# Substitutions in a minibinder against a Piscirickettsia salmonis TnpR family protein

The target is the IS1096 element passenger TnpR family protein from Piscirickettsia salmonis.

Target sequence: MSDKIFTITLSCGGAKKKCEIESNYTLHHLCTFVLDCFEFENDHLHEFYLSKSGQPYSNSNIKIPDEATKLSDIFPRDDKHKLFMLFDFGDSWVFTINKSRKKTAHDKNVDYPCVIEEKGENPGQYPDYEDESEY

Starting binder sequence: SSEEKRRLILEKIDELLAEAKAKKDKEAVKLVEQLREIVERAKMRRSYLKKIEKDIIALAKRIGVDTKELREELEEIINQ

Structure prediction before any mutation:
Amino acid sequence: MSDKIFTITLSCGGAKKKCEIESNYTLHHLCTFVLDCFEFENDHLHEFYLSKSGQPYSNSNIKIPDEATKLSDIFPRDDKHKLFMLFDFGDSWVFTINKSRKKTAHDKNVDYPCVIEEKGENPGQYPDYEDESEY
Amino acid sequence: SSEEKRRLILEKIDELLAEAKAKKDKEAVKLVEQLREIVERAKMRRSYLKKIEKDIIALAKRIGVDTKELREELEEIINQ
Repeated sequence: MSDKIFTITLSCGGAKKKCEIESNYTLHHLCTFVLDCFEFENDHLHEFYLSKSGQPYSNSNIKIPDEATKLSDIFPRDDKHKLFMLFDFGDSWVFTINKSRKKTAHDKNVDYPCVIEEKGENPGQYPDYEDESEY
Repeated sequence: SSEEKRRLILEKIDELLAEAKAKKDKEAVKLVEQLREIVERAKMRRSYLKKIEKDIIALAKRIGVDTKELREELEEIINQ
């Protein structure tokens, strides 16, 4: 039961990553996985939230501060809220974490979580003015 | 000393933790705990600390702590 495999699409900017992740994966581990997929350094604050709009500072968002929360505690949903991760309270990177309805049996020969499809270019965490001497 | 910089920054973070706890803001407490972990593993170079300072100030505003004095104190520590 806790070993079901969720198919999750991660999105940031124009880039999308379709992943297969064990349903008992925690938000704590998911943060690391998301940042690794998009080649971001884990050097800023993050926060998971449920939202209809995805706007990271909306008062209607439902924050999930307990990161021992599992994906199986969050999905499926019937309230039109989606899961998001805000990363970097200065630059406000928003990652969309969207579960498909696809049912996938656990395959013991696969190391989960894994990326099964990628589309688009990863955004640059630190763009072309990363000359840090200016700060 | 890099270890002195780390110690001074952690002291400011612990003050934020005390404020978040006093306000019973459990979400802020979790964020301050993340921030503590970030500082414990961070390089004490000015460029990295300037990035972390943005998070510290944003979190302080969210807790409702006046950021003017905090920013000045952090800048003095970072620029040593």

Every structure here is predicted, and every binding outcome is inferred from those predictions without any measurement.

## Step 1: p.Arg46Leu

The substitution p.Arg46Leu gives a much poorer predicted binder than the starting design, which remains the baseline. Arg46, in the binder's third helix, only grazes target Ser133, yet with leucine there the binder cannot be placed reliably. So faint a contact does not explain the loss.

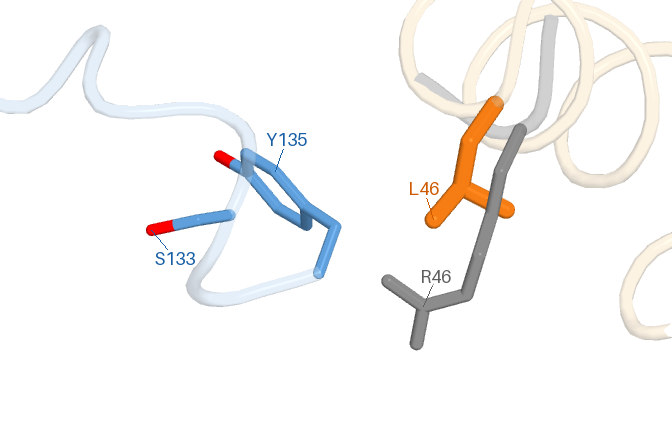
The p.Arg46Leu variant overlaid on the baseline pose, with the old side chain gray, the new one orange, and target Ser133 and Tyr135 blue. In every panel, a dashed line is a polar contact in that particular model; the discussion ignores those that don't recur across predictions.

## Step 2: p.Arg62Leu

Making p.Arg62Leu is expected to hurt greatly. In helix 3, binder Arg62 forms a salt bridge with target Glu47 and rests against target Lys63 despite their shared charge. The variant has no dependable pose, plausibly because neutral leucine cannot pair with the acid. Arginine stays.

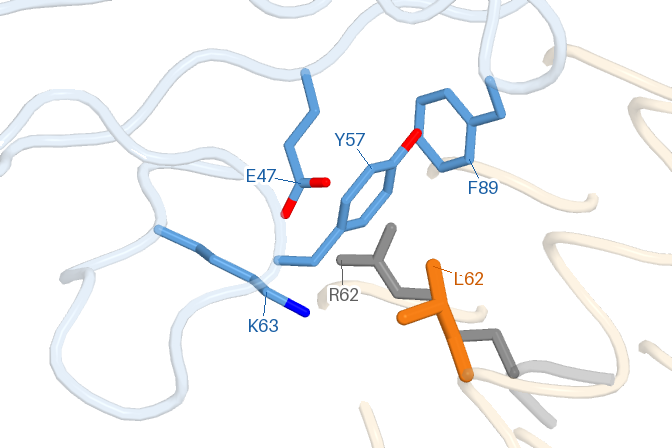
The p.Arg62Leu site with target Glu47, Tyr57, Lys63 and Phe89.

## Step 3: p.Ala42Arg

With p.Ala42Arg, the design is a far better predicted binder and becomes the baseline. Ala42, in the binder loop between helices 2 and 3, has no lasting target contact. Arginine forms salt bridges with target Glu41 and Asp43, suggesting that a long, positive side chain suits this acidic patch. Binder Tyr48 also gains packing and a backbone hydrogen bond at target Asp43, while binder Arg62 settles against target Phe89.

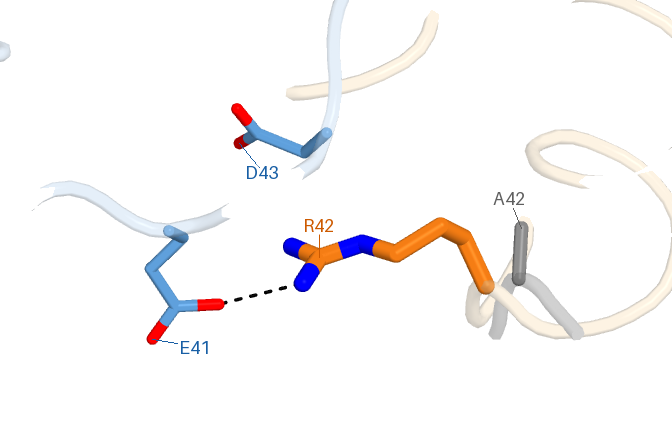
The p.Ala42Arg site with target Glu41 and Asp43.

## Step 4: p.Glu27Trp/p.Arg42Lys

Together, p.Glu27Trp/p.Arg42Lys are expected to hurt considerably, so neither is kept. In helix 2, binder Trp27 replaces a like-charge approach to target Glu47 with a hydrogen bond and packs more broadly, covering that residue and target Lys63 through Pro65. Binder Lys42 keeps the salt bridge to target Glu41 but not to Asp43, and binder Arg62 leaves target Phe89. The missing bridge may outweigh the added packing, although either substitution could be responsible.

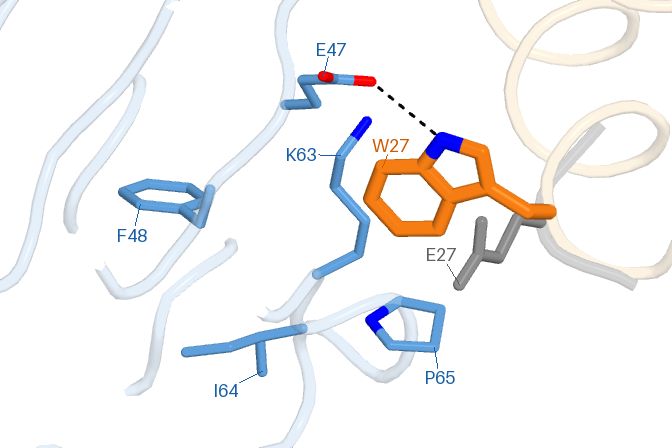
The p.Glu27Trp site with target Glu47, Phe48, Lys63, Ile64 and Pro65.

## Step 5: p.Ile38Met

The p.Ile38Met variant is a much poorer predicted binder and is dropped. Binder Ile38, in helix 2, lies against target Asp43 and His44, whereas methionine leaves the complex uncertain. Both side chains are hydrophobic, so isoleucine's compact, branched shape probably matters.

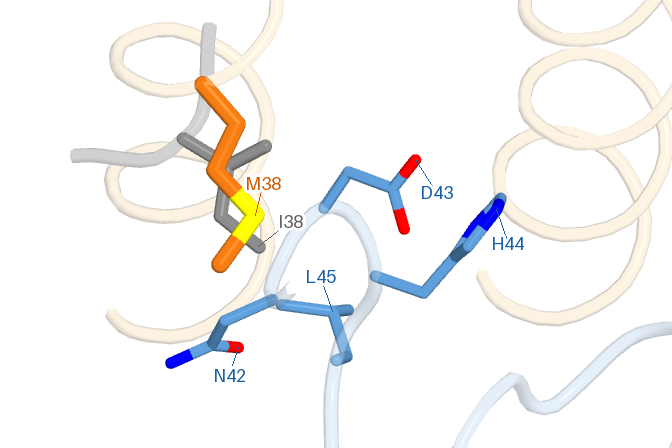
The p.Ile38Met site with target Asn42, Asp43, His44 and Leu45.

## Step 6: p.Arg42Tyr/p.Arg62Val

Combining p.Arg42Tyr/p.Arg62Val is expected to hurt badly, and the baseline holds. No reliable arrangement emerges. Neither replacement can reproduce the salt bridges from binder Arg42 to target Glu41 and Asp43, or from binder Arg62 to target Glu47. Lost charge pairing is a likely cause, though the two effects cannot be separated.

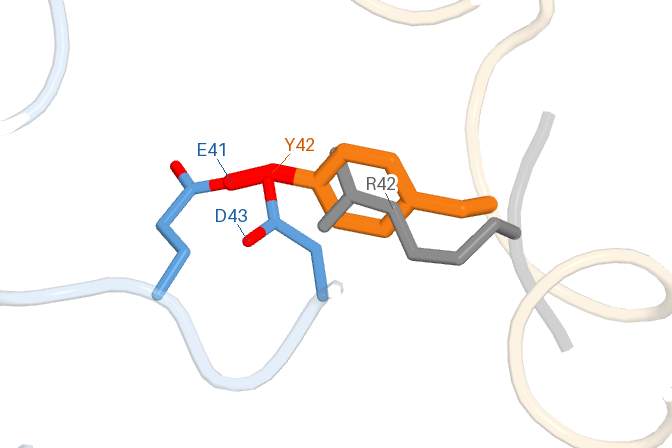
The p.Arg42Tyr site with target Glu41 and Asp43.

## Step 7: p.Tyr48Arg/p.Asp55Glu

The helix 3 pair p.Tyr48Arg/p.Asp55Glu is expected to help, and both join Arg42 in the baseline. Binder Arg48 trades tyrosine's packing and backbone hydrogen bond at target Asp43 for salt bridges with target Glu41 and Asp43.

Binder Glu55 preserves aspartate's hydrogen bonds to target His44 and the backbone of target Leu45 and Phe89. Longer by a methylene group, it adds packing against target Asp88 and Phe89, although Asp88 still presents a like charge. Better charge matching and longer reach may both contribute, but neither is tested alone.

Elsewhere, binder Arg45 pairs with target Glu41, and binder Lys30 and Arg42 hydrogen-bond to the backbone of target Pro65 and Asn42, respectively. Helix 2 gives up some packing.

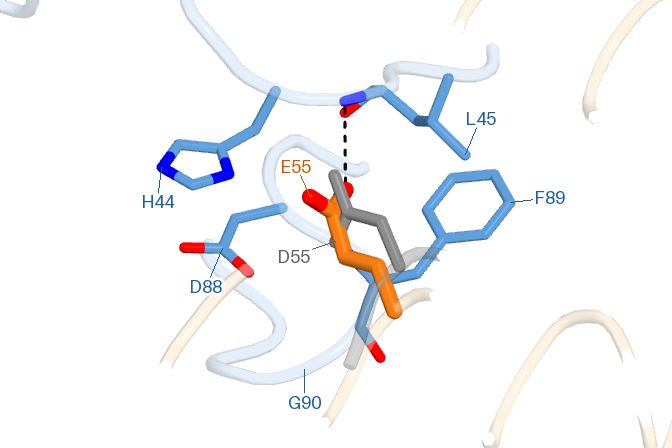
The p.Asp55Glu site with target His44, Leu45, Asp88, Phe89 and Gly90.

## Step 8: p.Leu49Ile/p.Leu59Gly

Introducing p.Leu49Ile/p.Leu59Gly into helix 3 makes a far poorer predicted binder, which has no trustworthy pose and is discarded. Binder Leu49 only brushes target Tyr135, while binder Leu59 sits against target Leu45 and Phe89. Glycine removes that hydrophobic side chain and tends to loosen helices, making it the likelier, though unproven, cause.

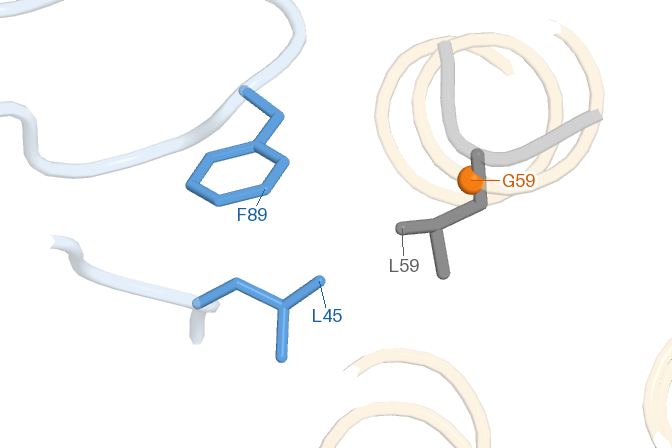
The variant carrying p.Leu59Gly overlaid on the baseline pose, with target Leu45 and Phe89.

## Step 9: p.Ser47Ala/p.Ile52Leu

Little change is expected from p.Ser47Ala/p.Ile52Leu, so the baseline stands. In helix 3, binder Ala47 retains serine's contact with target Tyr126 but not Asp131, and binder Leu52 packs against target His44, which isoleucine hardly reaches. Other shifts include binder Leu31 meeting target Leu45 and binder Lys51 losing its salt bridge to target Asp88. Gains and losses may cancel.

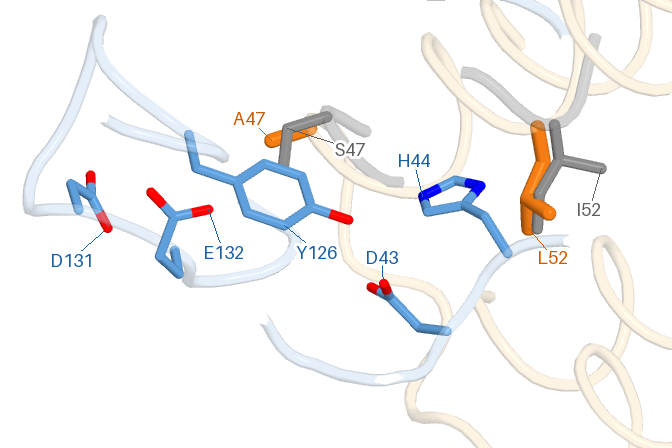
The p.Ser47Ala/p.Ile52Leu sites with target Asp43, His44, Tyr126, Asp131 and Glu132.

## Step 10: p.Ile38Leu/p.Glu55Ala

The combination p.Ile38Leu/p.Glu55Ala is expected to hurt severely and is not retained. The binder's placement becomes uncertain. Leucine reshapes the side chain facing target Asp43 and His44, while alanine cannot make glutamate's hydrogen bonds to target His44, Leu45 and Phe89. Either change could account for the result.

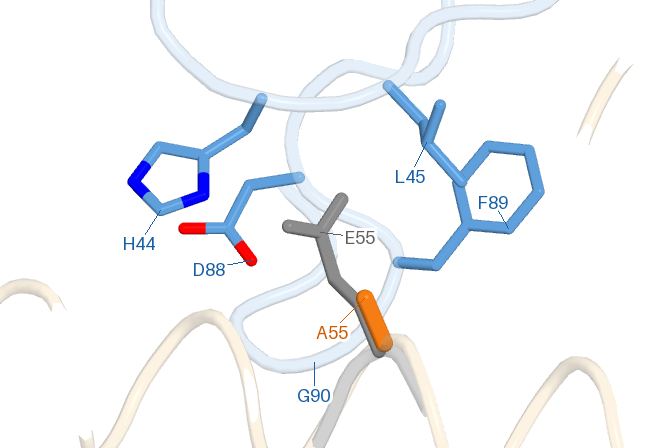
The variant carrying p.Glu55Ala overlaid on the baseline pose, with target His44, Leu45, Asp88, Phe89 and Gly90.

## Step 11: p.Leu35Arg/p.Leu49Glu

With p.Leu35Arg/p.Leu49Glu, the design is a much poorer predicted binder, so both leucines stay. In the baseline, binder Leu35 in helix 2 meets target Leu45, and binder Leu49 skims target Tyr135. The variant finds no convincing position. Putting charge into a hydrophobic contact may be costly, but the added glutamate could also contribute.

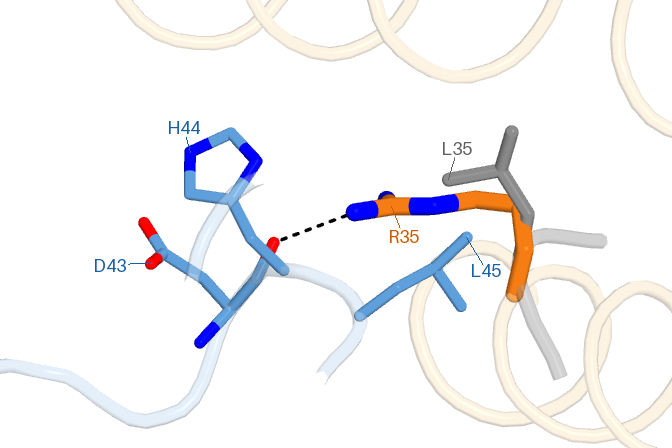
The p.Leu35Arg site with target Asp43, His44 and Leu45.

## Step 12: p.Lys50Ser

The substitution p.Lys50Ser is expected neither to help nor to hurt, and is not adopted. Neither side chain at this helix 3 position steadily contacts the target, which probably explains the tolerance. Binder Arg46 gains a hydrogen bond to target Tyr135, while binder Lys54 loses its salt bridge to target Asp91 and binder Ala58 leaves target Phe89.

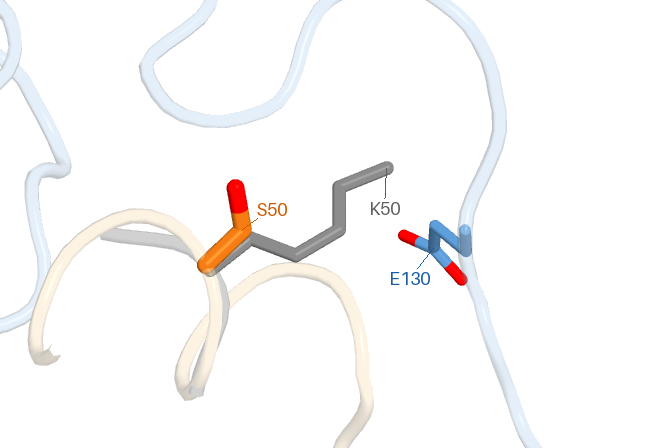
The p.Lys50Ser site with target Glu130.

## Step 13: p.Arg48Ser/p.Arg62His

Pairing p.Arg48Ser/p.Arg62His yields a far poorer predicted binder, and both arginines remain. The baseline has salt bridges from binder Arg48 to target Glu41 and Asp43, and from binder Arg62 to target Glu47; the variant cannot be positioned with confidence. Serine is short and histidine mostly uncharged, so lost charge pairing at either site is a reasonable explanation.

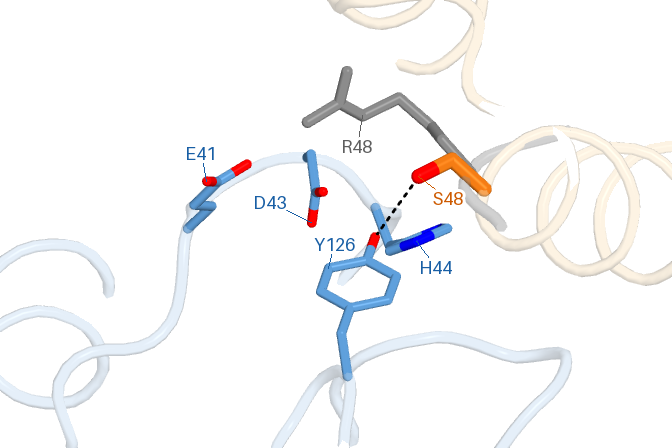
The p.Arg48Ser site with target Glu41, Asp43, His44 and Tyr126.

## Step 14: p.Ile38Glu

On its own, p.Ile38Glu is expected to hurt greatly, and it is set aside. Binder Glu38 still touches target Asp43 but loses isoleucine's contact with target His44. Binder Glu55 also loses its packing against target Leu45. An acid beside target Asp43 is probably unfavorable and, like methionine, glutamate lacks isoleucine's shape.

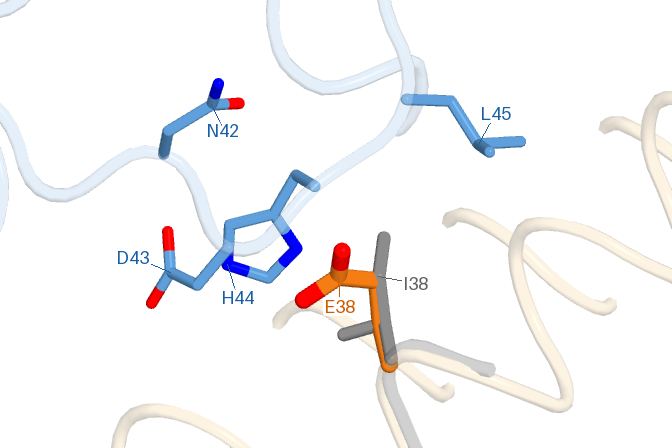
The p.Ile38Glu site with target Asn42, Asp43, His44 and Leu45.

## Step 15: p.Lys5Arg

The p.Lys5Arg variant is a comparable predicted binder, leaving the baseline unchanged. In helix 1, binder Arg5 rests against target Tyr135, which lysine only grazes. Binder Ser2 and Arg6 gain contacts with target Glu134, and the backbone of binder Ile78 hydrogen-bonds to target Tyr135. These additions may count for little because chain ends are often mobile.

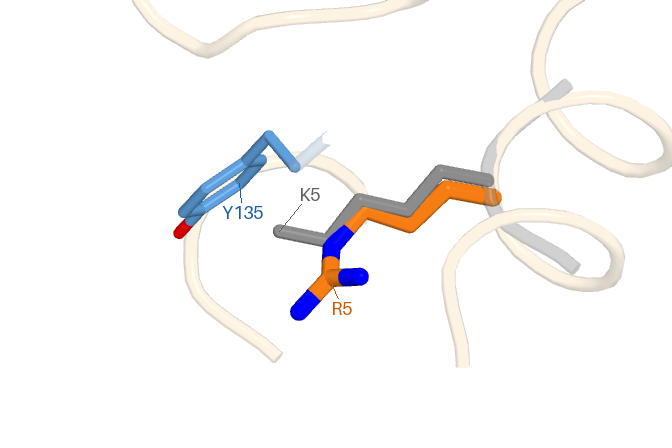
The p.Lys5Arg site with target Tyr135.

## Step 16: p.Arg46Asp/p.Lys51Tyr

Predicted binding stays about level with p.Arg46Asp/p.Lys51Tyr, and neither is carried forward. Binder Asp46 loses arginine's contact with target Tyr135. Also in helix 3, binder Tyr51 gives up lysine's salt bridges to target Asp88 and Asp91, but stays against target Tyr126 and hydrogen-bonds to target Asp128. Binder Lys50 now pairs with that same acid, perhaps compensating. Arginine at binder position 46 is thus dispensable in this combination, and the leucine result there remains unexplained.

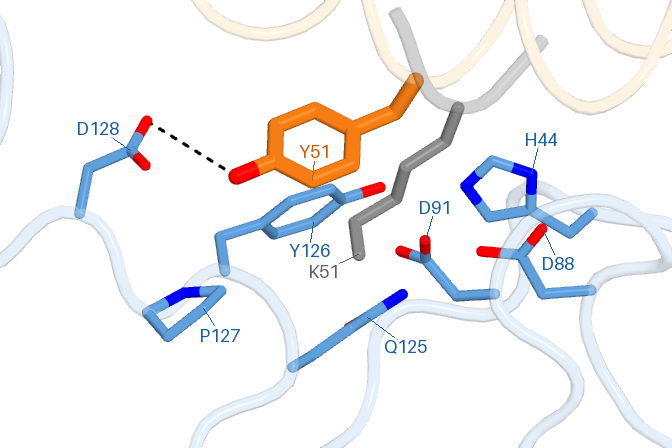
The p.Lys51Tyr site with target residues including Asp88, Asp91, Tyr126 and Asp128.

## The resulting design

The best design carries p.Ala42Arg/p.Tyr48Arg/p.Asp55Glu. It is a far better predicted binder than the start, with a confidently modelled interface.

Final sequence: SSEEKRRLILEKIDELLAEAKAKKDKEAVKLVEQLREIVERRKMRRSRLKKIEKEIIALAKRIGVDTKELREELEEIINQ

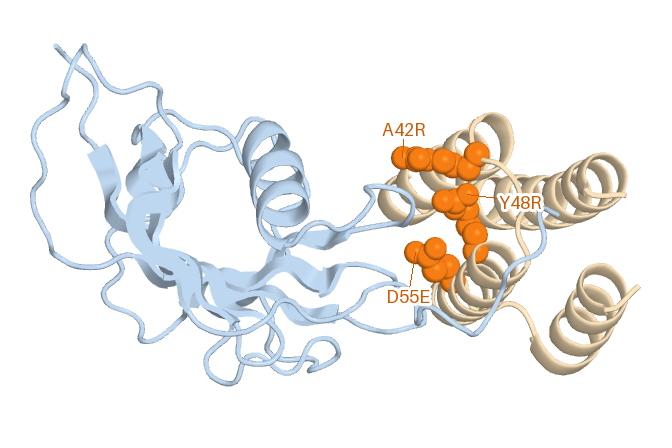
The final complex, with the target pale blue, the binder pale orange and the side chains changed from the start as orange spheres.

## What this target wants from a binder

The predictions favor arginines facing the target's acids: binder positions 42 and 48 toward target Glu41 and Asp43, and binder position 62 toward target Glu47. Single substitutions support Arg42 and Arg62. The gain with Arg48 is shared with binder Glu55, whose carboxylate hydrogen-bonds to target His44 and the nearby backbone.

Between these charged sites, the predictions favor hydrophobic packing. Binder position 38 prefers isoleucine against target Asp43 and His44. Binder Leu35 and Leu59 together cover target Leu45 and Phe89, though their importance is inferred from paired substitutions.

The changes to avoid, on these predictions, are replacing those three arginines, reshaping Ile38, and probably truncating Glu55 or putting charge or glycine into the hydrophobic patch. The substitutions tried at binder positions 5, 47, 50, 51 and 52, some in pairs, leave predicted binding about the same, and extra contacts with the target's tail bring no evident benefit.